The target was a nonstructural protein from unclassified Microviridae.

Target sequence: MTQRAVLAVFDSAVQAYGQPIFVAHVGAGVRSFQDEVQRPAQDNSLHMHSEDYHLSHIADYDEETGAFTVPREGVRVLIRGKDVPKKEHQA

Starting antibody Fv, numbered sequentially along its heavy (H:) and light (L:) chains: VH: EVQLVESGGSVVQPGRALRLSCAASGITFSNYFMYWVRQAPGKGLEWLGYIFNSGGEAYYADSVKGRFTISRDNSKNTLYLQMNSLRIEDTAVYYCAKEGGTPRYFEWYMDVWGQGTTVTVSS VL: QSVLTQPRSVSGSPGQSVTISCTGTSSDGVNLDEISWYQQHPGKAPKFMIYDVSKRASGVPDRFSGSKSGNTASLIISGLQAEDEADYYCSSYTDTYETVFGGGTQLTVL

All structures were modelled and all effects on binding were computed from them, not measured.

## Design 1: L:T94W

L:Thr94, in CDR-L3, only grazed target Met1. Tryptophan was predicted to strengthen binding, and this became the working design. The indole lay against target Arg72, probably giving its long side chain a broad surface to rest on. Contacts also shifted elsewhere, including a new salt bridge from H:Glu57 to target Arg76.

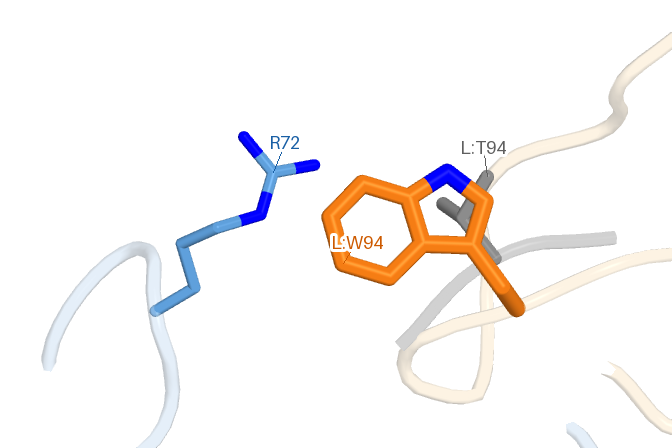
L:T94W, with the old side chain in gray, the new one in orange and target Arg72 in blue. Dashes in these pictures mark polar contacts in a single prediction; the text goes by what most predictions agree on, which may be fewer bonds.

## Design 2: H:R104S

H:Arg104, in CDR-H3, made only marginal contact with target Arg31 and Asp35. Serine left predicted binding about the same and was not kept. It was just as peripheral, suggesting that this side chain contributed little.

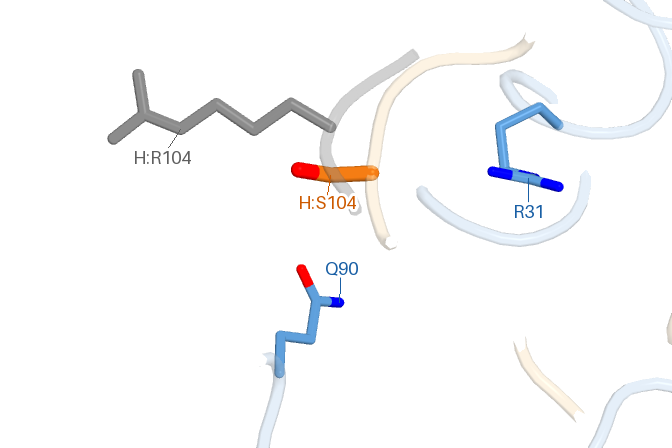
H:R104S with target Arg31 and Gln90.

## Design 3: H:F106Y

H:Phe106, in CDR-H3, rested on target His25, Gly27 and Ala28, at the start of a helix. The calculation disfavored tyrosine, so the swap was dropped. The new ring touched the same residues, and the contacts did not explain the loss.

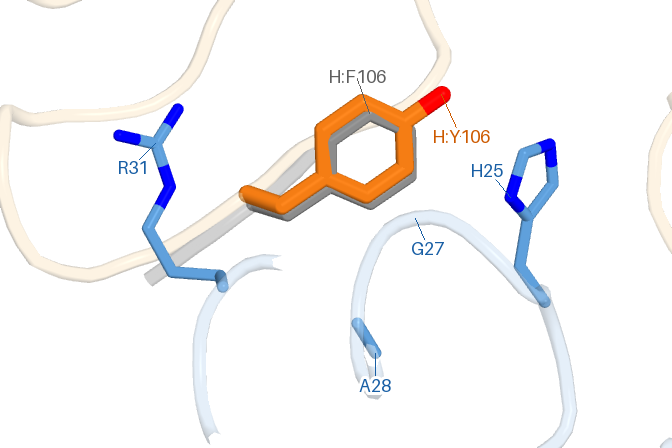
H:F106Y with target His25, Gly27, Ala28 and Arg31.

## Design 4: L:Y93P

L:Tyr93, in CDR-L3, covered target Ala24 and His25. Proline was predicted to weaken binding sharply and was discarded. It hardly reached His25, and the hydrogen bond from L:Tyr97 to target Arg72 disappeared. Lost aromatic packing was a likely cause, perhaps compounded by proline's constraint on the backbone.

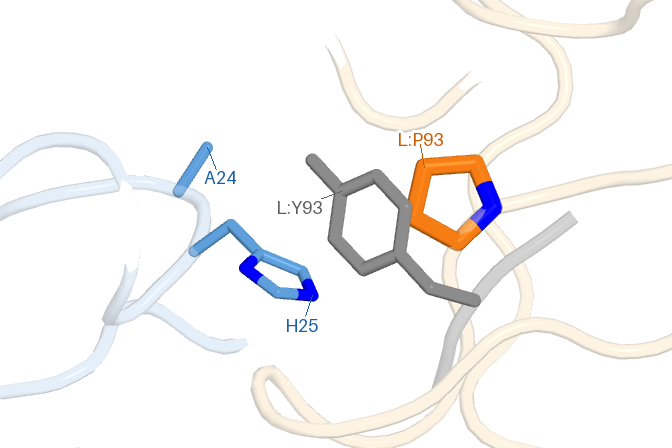
L:Y93P with target Ala24 and His25.

## Design 5: H:S54D/L:Y97G

H:Ser54, in CDR-H2, skimmed target Gln34, Ile79, Asp83 and Pro85. L:Tyr97, in CDR-L3, hydrogen-bonded to target Arg72 and Glu73 and leaned on the latter. The pair was strongly disfavored by the calculation and set aside.

The binder could not be placed reliably, leaving no new contacts to interpret. Aspartate may have repelled Asp83, and glycine may have removed packing and loosened its loop, but neither swap could be blamed separately.

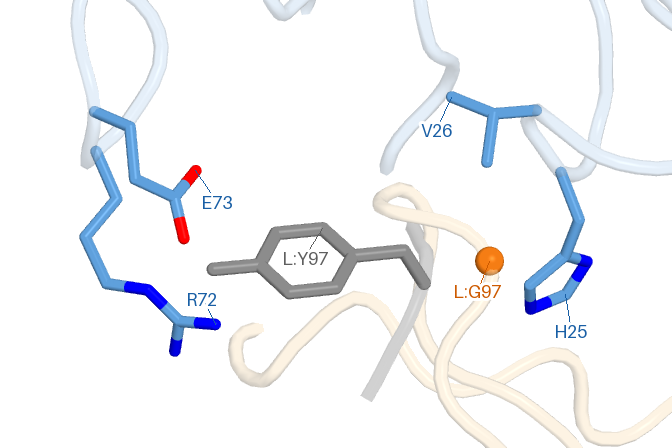
L:Y97G with target His25, Val26, Arg72 and Glu73.

## Design 6: H:F106P/L:Y97W

H:Phe106 sat against target His25, Gly27 and Ala28, while L:Tyr97 hydrogen-bonded to target Arg72 and Glu73. Together the swaps were predicted to strengthen binding, and both entered the working design.

L:Trp97 lacked those hydrogen bonds but packed against target Val26, Arg72 and Glu73. H:Pro106 met target Arg31, and H:Trp108 took up contact with His25 and Gly27. The larger ring, the rearranged CDR-H3 contacts or both may have supplied the gain.

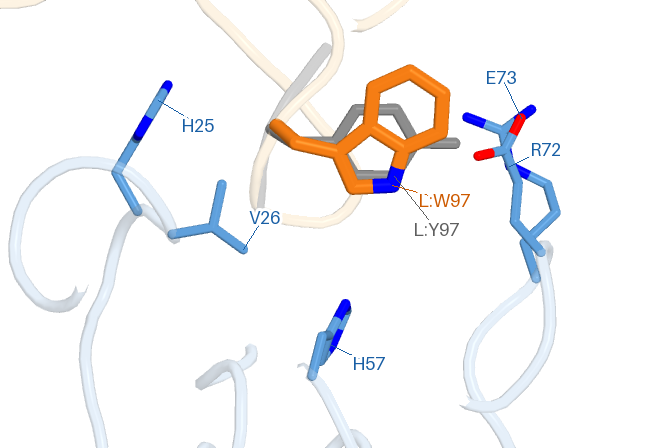
L:Y97W with target His25, Val26, His57, Arg72 and Glu73.

## Design 7: H:F33I

H:Phe33, in CDR-H1, lay on the target helix at Gly27 and Arg31. Isoleucine brought a large predicted weakening, so phenylalanine stayed. The new residue found no stable contact, and the salt bridge from H:Glu57 to target Arg76 was lost. Glycine leaves a helix's backbone exposed, and a flat ring probably covered that surface better than a shorter, branched side chain.

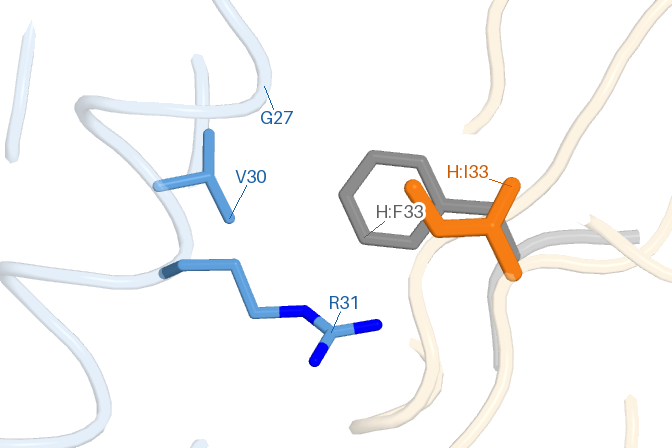
H:F33I with target Gly27, Val30 and Arg31.

## Design 8: L:D95Q

L:Asp95, in CDR-L3, packed against target Arg72 and formed a salt bridge with it, but also sat near the like charge of target Asp60. Glutamine was disfavored by the calculation and not adopted. It made only a hydrogen bond to Arg72, suggesting that the ion pair was worth more than relief from Asp60.

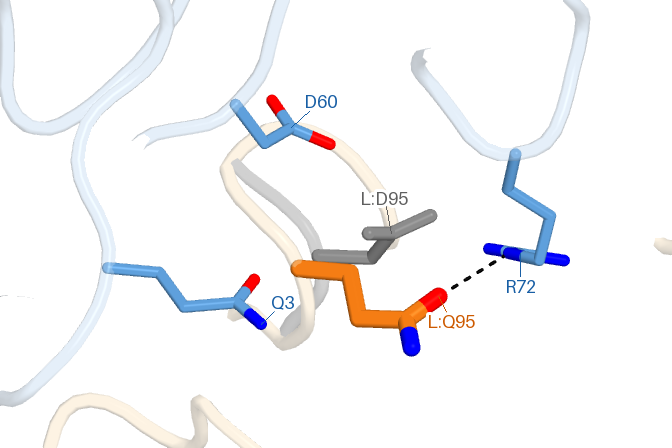
L:D95Q with target Gln3, Asp60 and Arg72.

## Design 9: L:E98Q

L:Glu98, in CDR-L3, also formed a salt bridge with target Arg72. Its neutral counterpart was predicted to weaken binding greatly and was rejected. Glutamine scarcely touched Arg72, L:Trp97 lost its packing there, and CDR-H2 lost polar contacts with target Arg76. Since glutamate and glutamine are similar in shape, charge was the likely requirement.

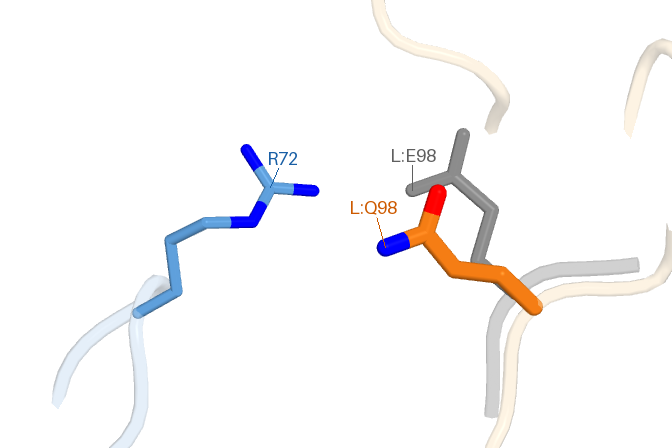
L:E98Q with target Arg72.

## Design 10: H:Y59Q

H:Tyr59, in CDR-H2, spanned target Val26, Arg76 and Leu78. The calculation was largely indifferent to glutamine, and the working design stood. Of those contacts, only Arg76 remained. H:Glu57 lost its salt bridge but gained a backbone hydrogen bond with Leu78, which may have helped compensate.

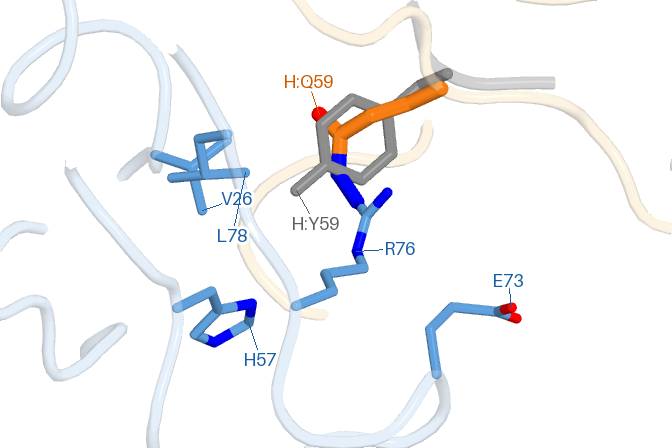
H:Y59Q with target Val26, His57, Glu73, Arg76 and Leu78.

## Design 11: H:Y50W

H:Tyr50, in CDR-H2, just reached target His25 and Val26. Tryptophan made little difference to predicted binding and was not carried forward. It packed against both residues, but L:Trp97 lost contact with Val26, so one ring apparently gained at the other's expense.

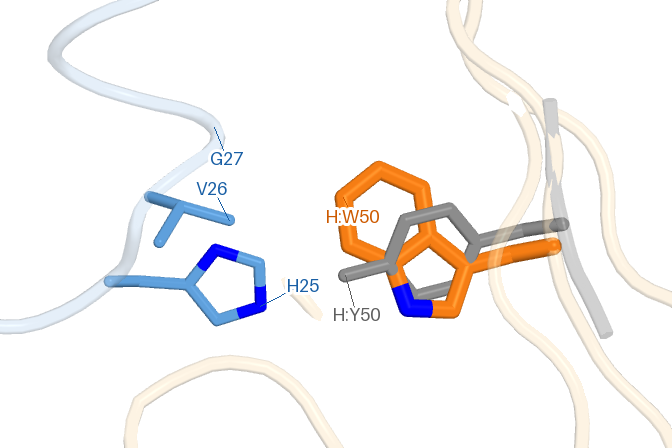
H:Y50W with target His25, Val26 and Gly27.

## Design 12: H:S54Y

H:Ser54 still had only glancing contact with target Gln34, Ile79, Asp83 and Pro85. Tyrosine was favored by the calculation and joined the working design.

Its ring packed against target Gln34, Val84 and Pro85, and it hydrogen-bonded to target Gln38. It probably filled a space between helix and loop that serine could not span. Nearby, H:Glu57 traded its salt bridge with target Arg76 for backbone hydrogen bonds to Arg76 and Leu78.

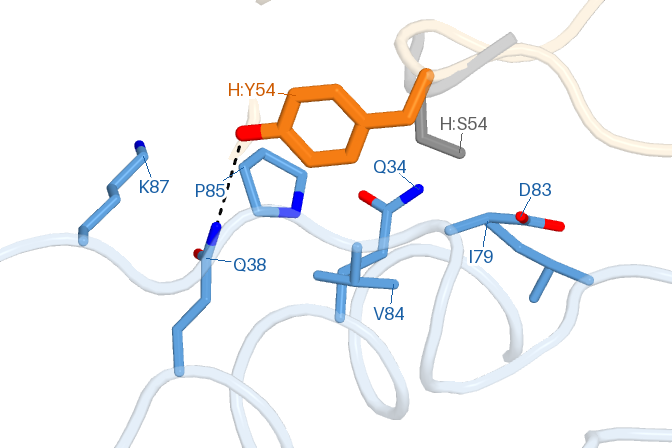
H:S54Y with target residues including Gln34, Gln38, Val84 and Pro85.

## Design 13: H:F33W/H:A58I

H:Phe33 touched target Gly27 and Arg31, and the backbone of H:Ala58, in CDR-H2, hydrogen-bonded to target Arg76. The combination was predicted to weaken binding, and neither swap was kept.

H:Trp33 contacted target His25 and Gly27 but left Arg31. H:Ile58 lost the hydrogen bond, and H:Tyr59 no longer packed against Arg76. Extra bulk at either site could have disturbed the fit.

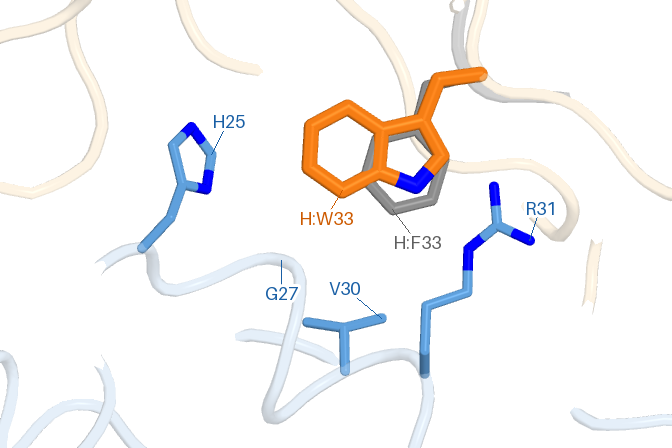
H:F33W with target His25, Gly27, Val30 and Arg31.

## Design 14: H:Y59F/L:G29S

H:Tyr59 lay across target Val26, Arg76 and Leu78, while L:Gly29, in CDR-L1, brushed target Met1. Predicted binding was essentially unchanged, and the working design was left alone. Phenylalanine kept the same packing and serine remained marginal, suggesting that the tyrosine hydroxyl mattered little.

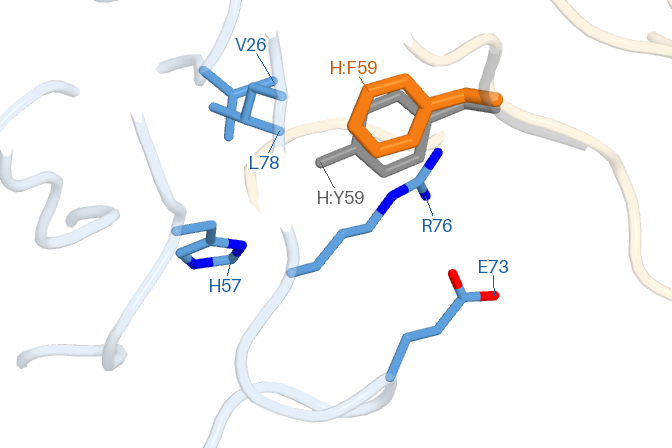
H:Y59F with target Val26, His57, Glu73, Arg76 and Leu78.

## Design 15: L:Y93L

L:Tyr93 rested against target Ala24 and His25. The calculation strongly disfavored leucine, so tyrosine was retained. Leucine held His25 but not Ala24, and H:Glu57 lost its backbone hydrogen bonds to the target. Taken with the proline result, this suggested a need for tyrosine's reach or flat ring, beyond simple hydrophobicity.

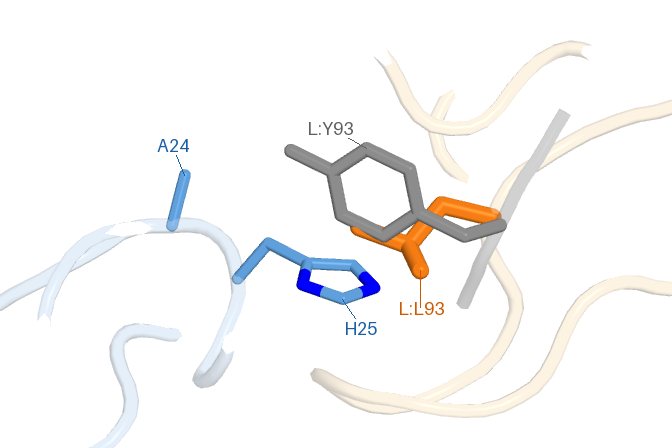
L:Y93L with target Ala24 and His25.

## Design 16: H:Y54L

H:Tyr54 packed against target Gln34, Val84 and Pro85 and hydrogen-bonded to target Gln38. Leucine was predicted to weaken binding and was not taken up. It kept Gln34 and Pro85 but lost Val84 and Gln38, probably because it was shorter and had no hydroxyl.

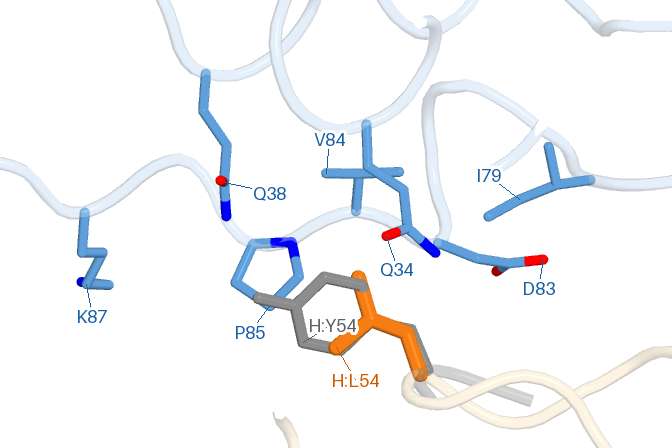
H:Y54L with target residues including Gln34, Gln38, Val84 and Pro85.

## Final design

The best was design 12, carrying H:S54Y/H:F106P/L:T94W/L:Y97W. The calculation strongly favored it over the start, and its interface was modelled with confidence.

Final sequence: VH: EVQLVESGGSVVQPGRALRLSCAASGITFSNYFMYWVRQAPGKGLEWLGYIFNYGGEAYYADSVKGRFTISRDNSKNTLYLQMNSLRIEDTAVYYCAKEGGTPRYPEWYMDVWGQGTTVTVSS VL: QSVLTQPRSVSGSPGQSVTISCTGTSSDGVNLDEISWYQQHPGKAPKFMIYDVSKRASGVPDRFSGSKSGNTASLIISGLQAEDEADYYCSSYWDTWETVFGGGTQLTVL

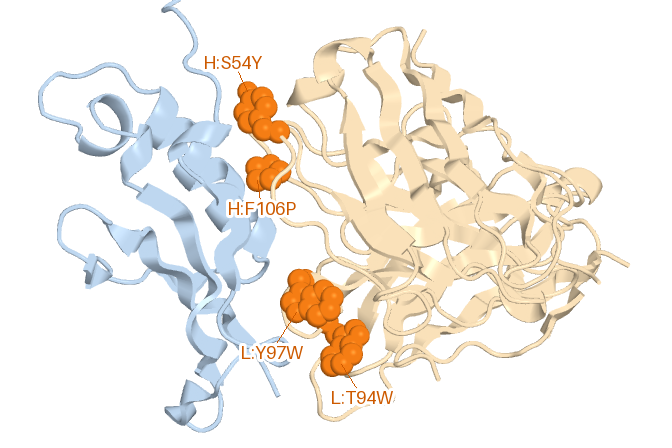
The final complex, with the target in pale blue, the binder in pale orange and the changed side chains as orange spheres.

## What the target wanted

Around target Arg72, the predictions favored aromatic surface and negative charge: L:Trp94 for packing, and L:Asp95 and especially L:Glu98 for salt bridges. L:Trp97 also packed there, though it was tested only together with H:Pro106.

Elsewhere they favored particular rings: L:Tyr93 on target Ala24 and His25, H:Phe33 on target Gly27 and Arg31, and H:Tyr54 reaching from target Gln34 and Gln38 to Val84 and Pro85. Positions H:50, H:59, H:104 and L:29 tolerated the swaps tried without benefit.

The calculations argued against neutralizing either CDR-L3 acid, replacing the rings at L:93, H:33 or H:54 with aliphatic side chains, or putting tyrosine at H:106. H:S54D/L:Y97G and H:F33W/H:A58I were disfavored as pairs.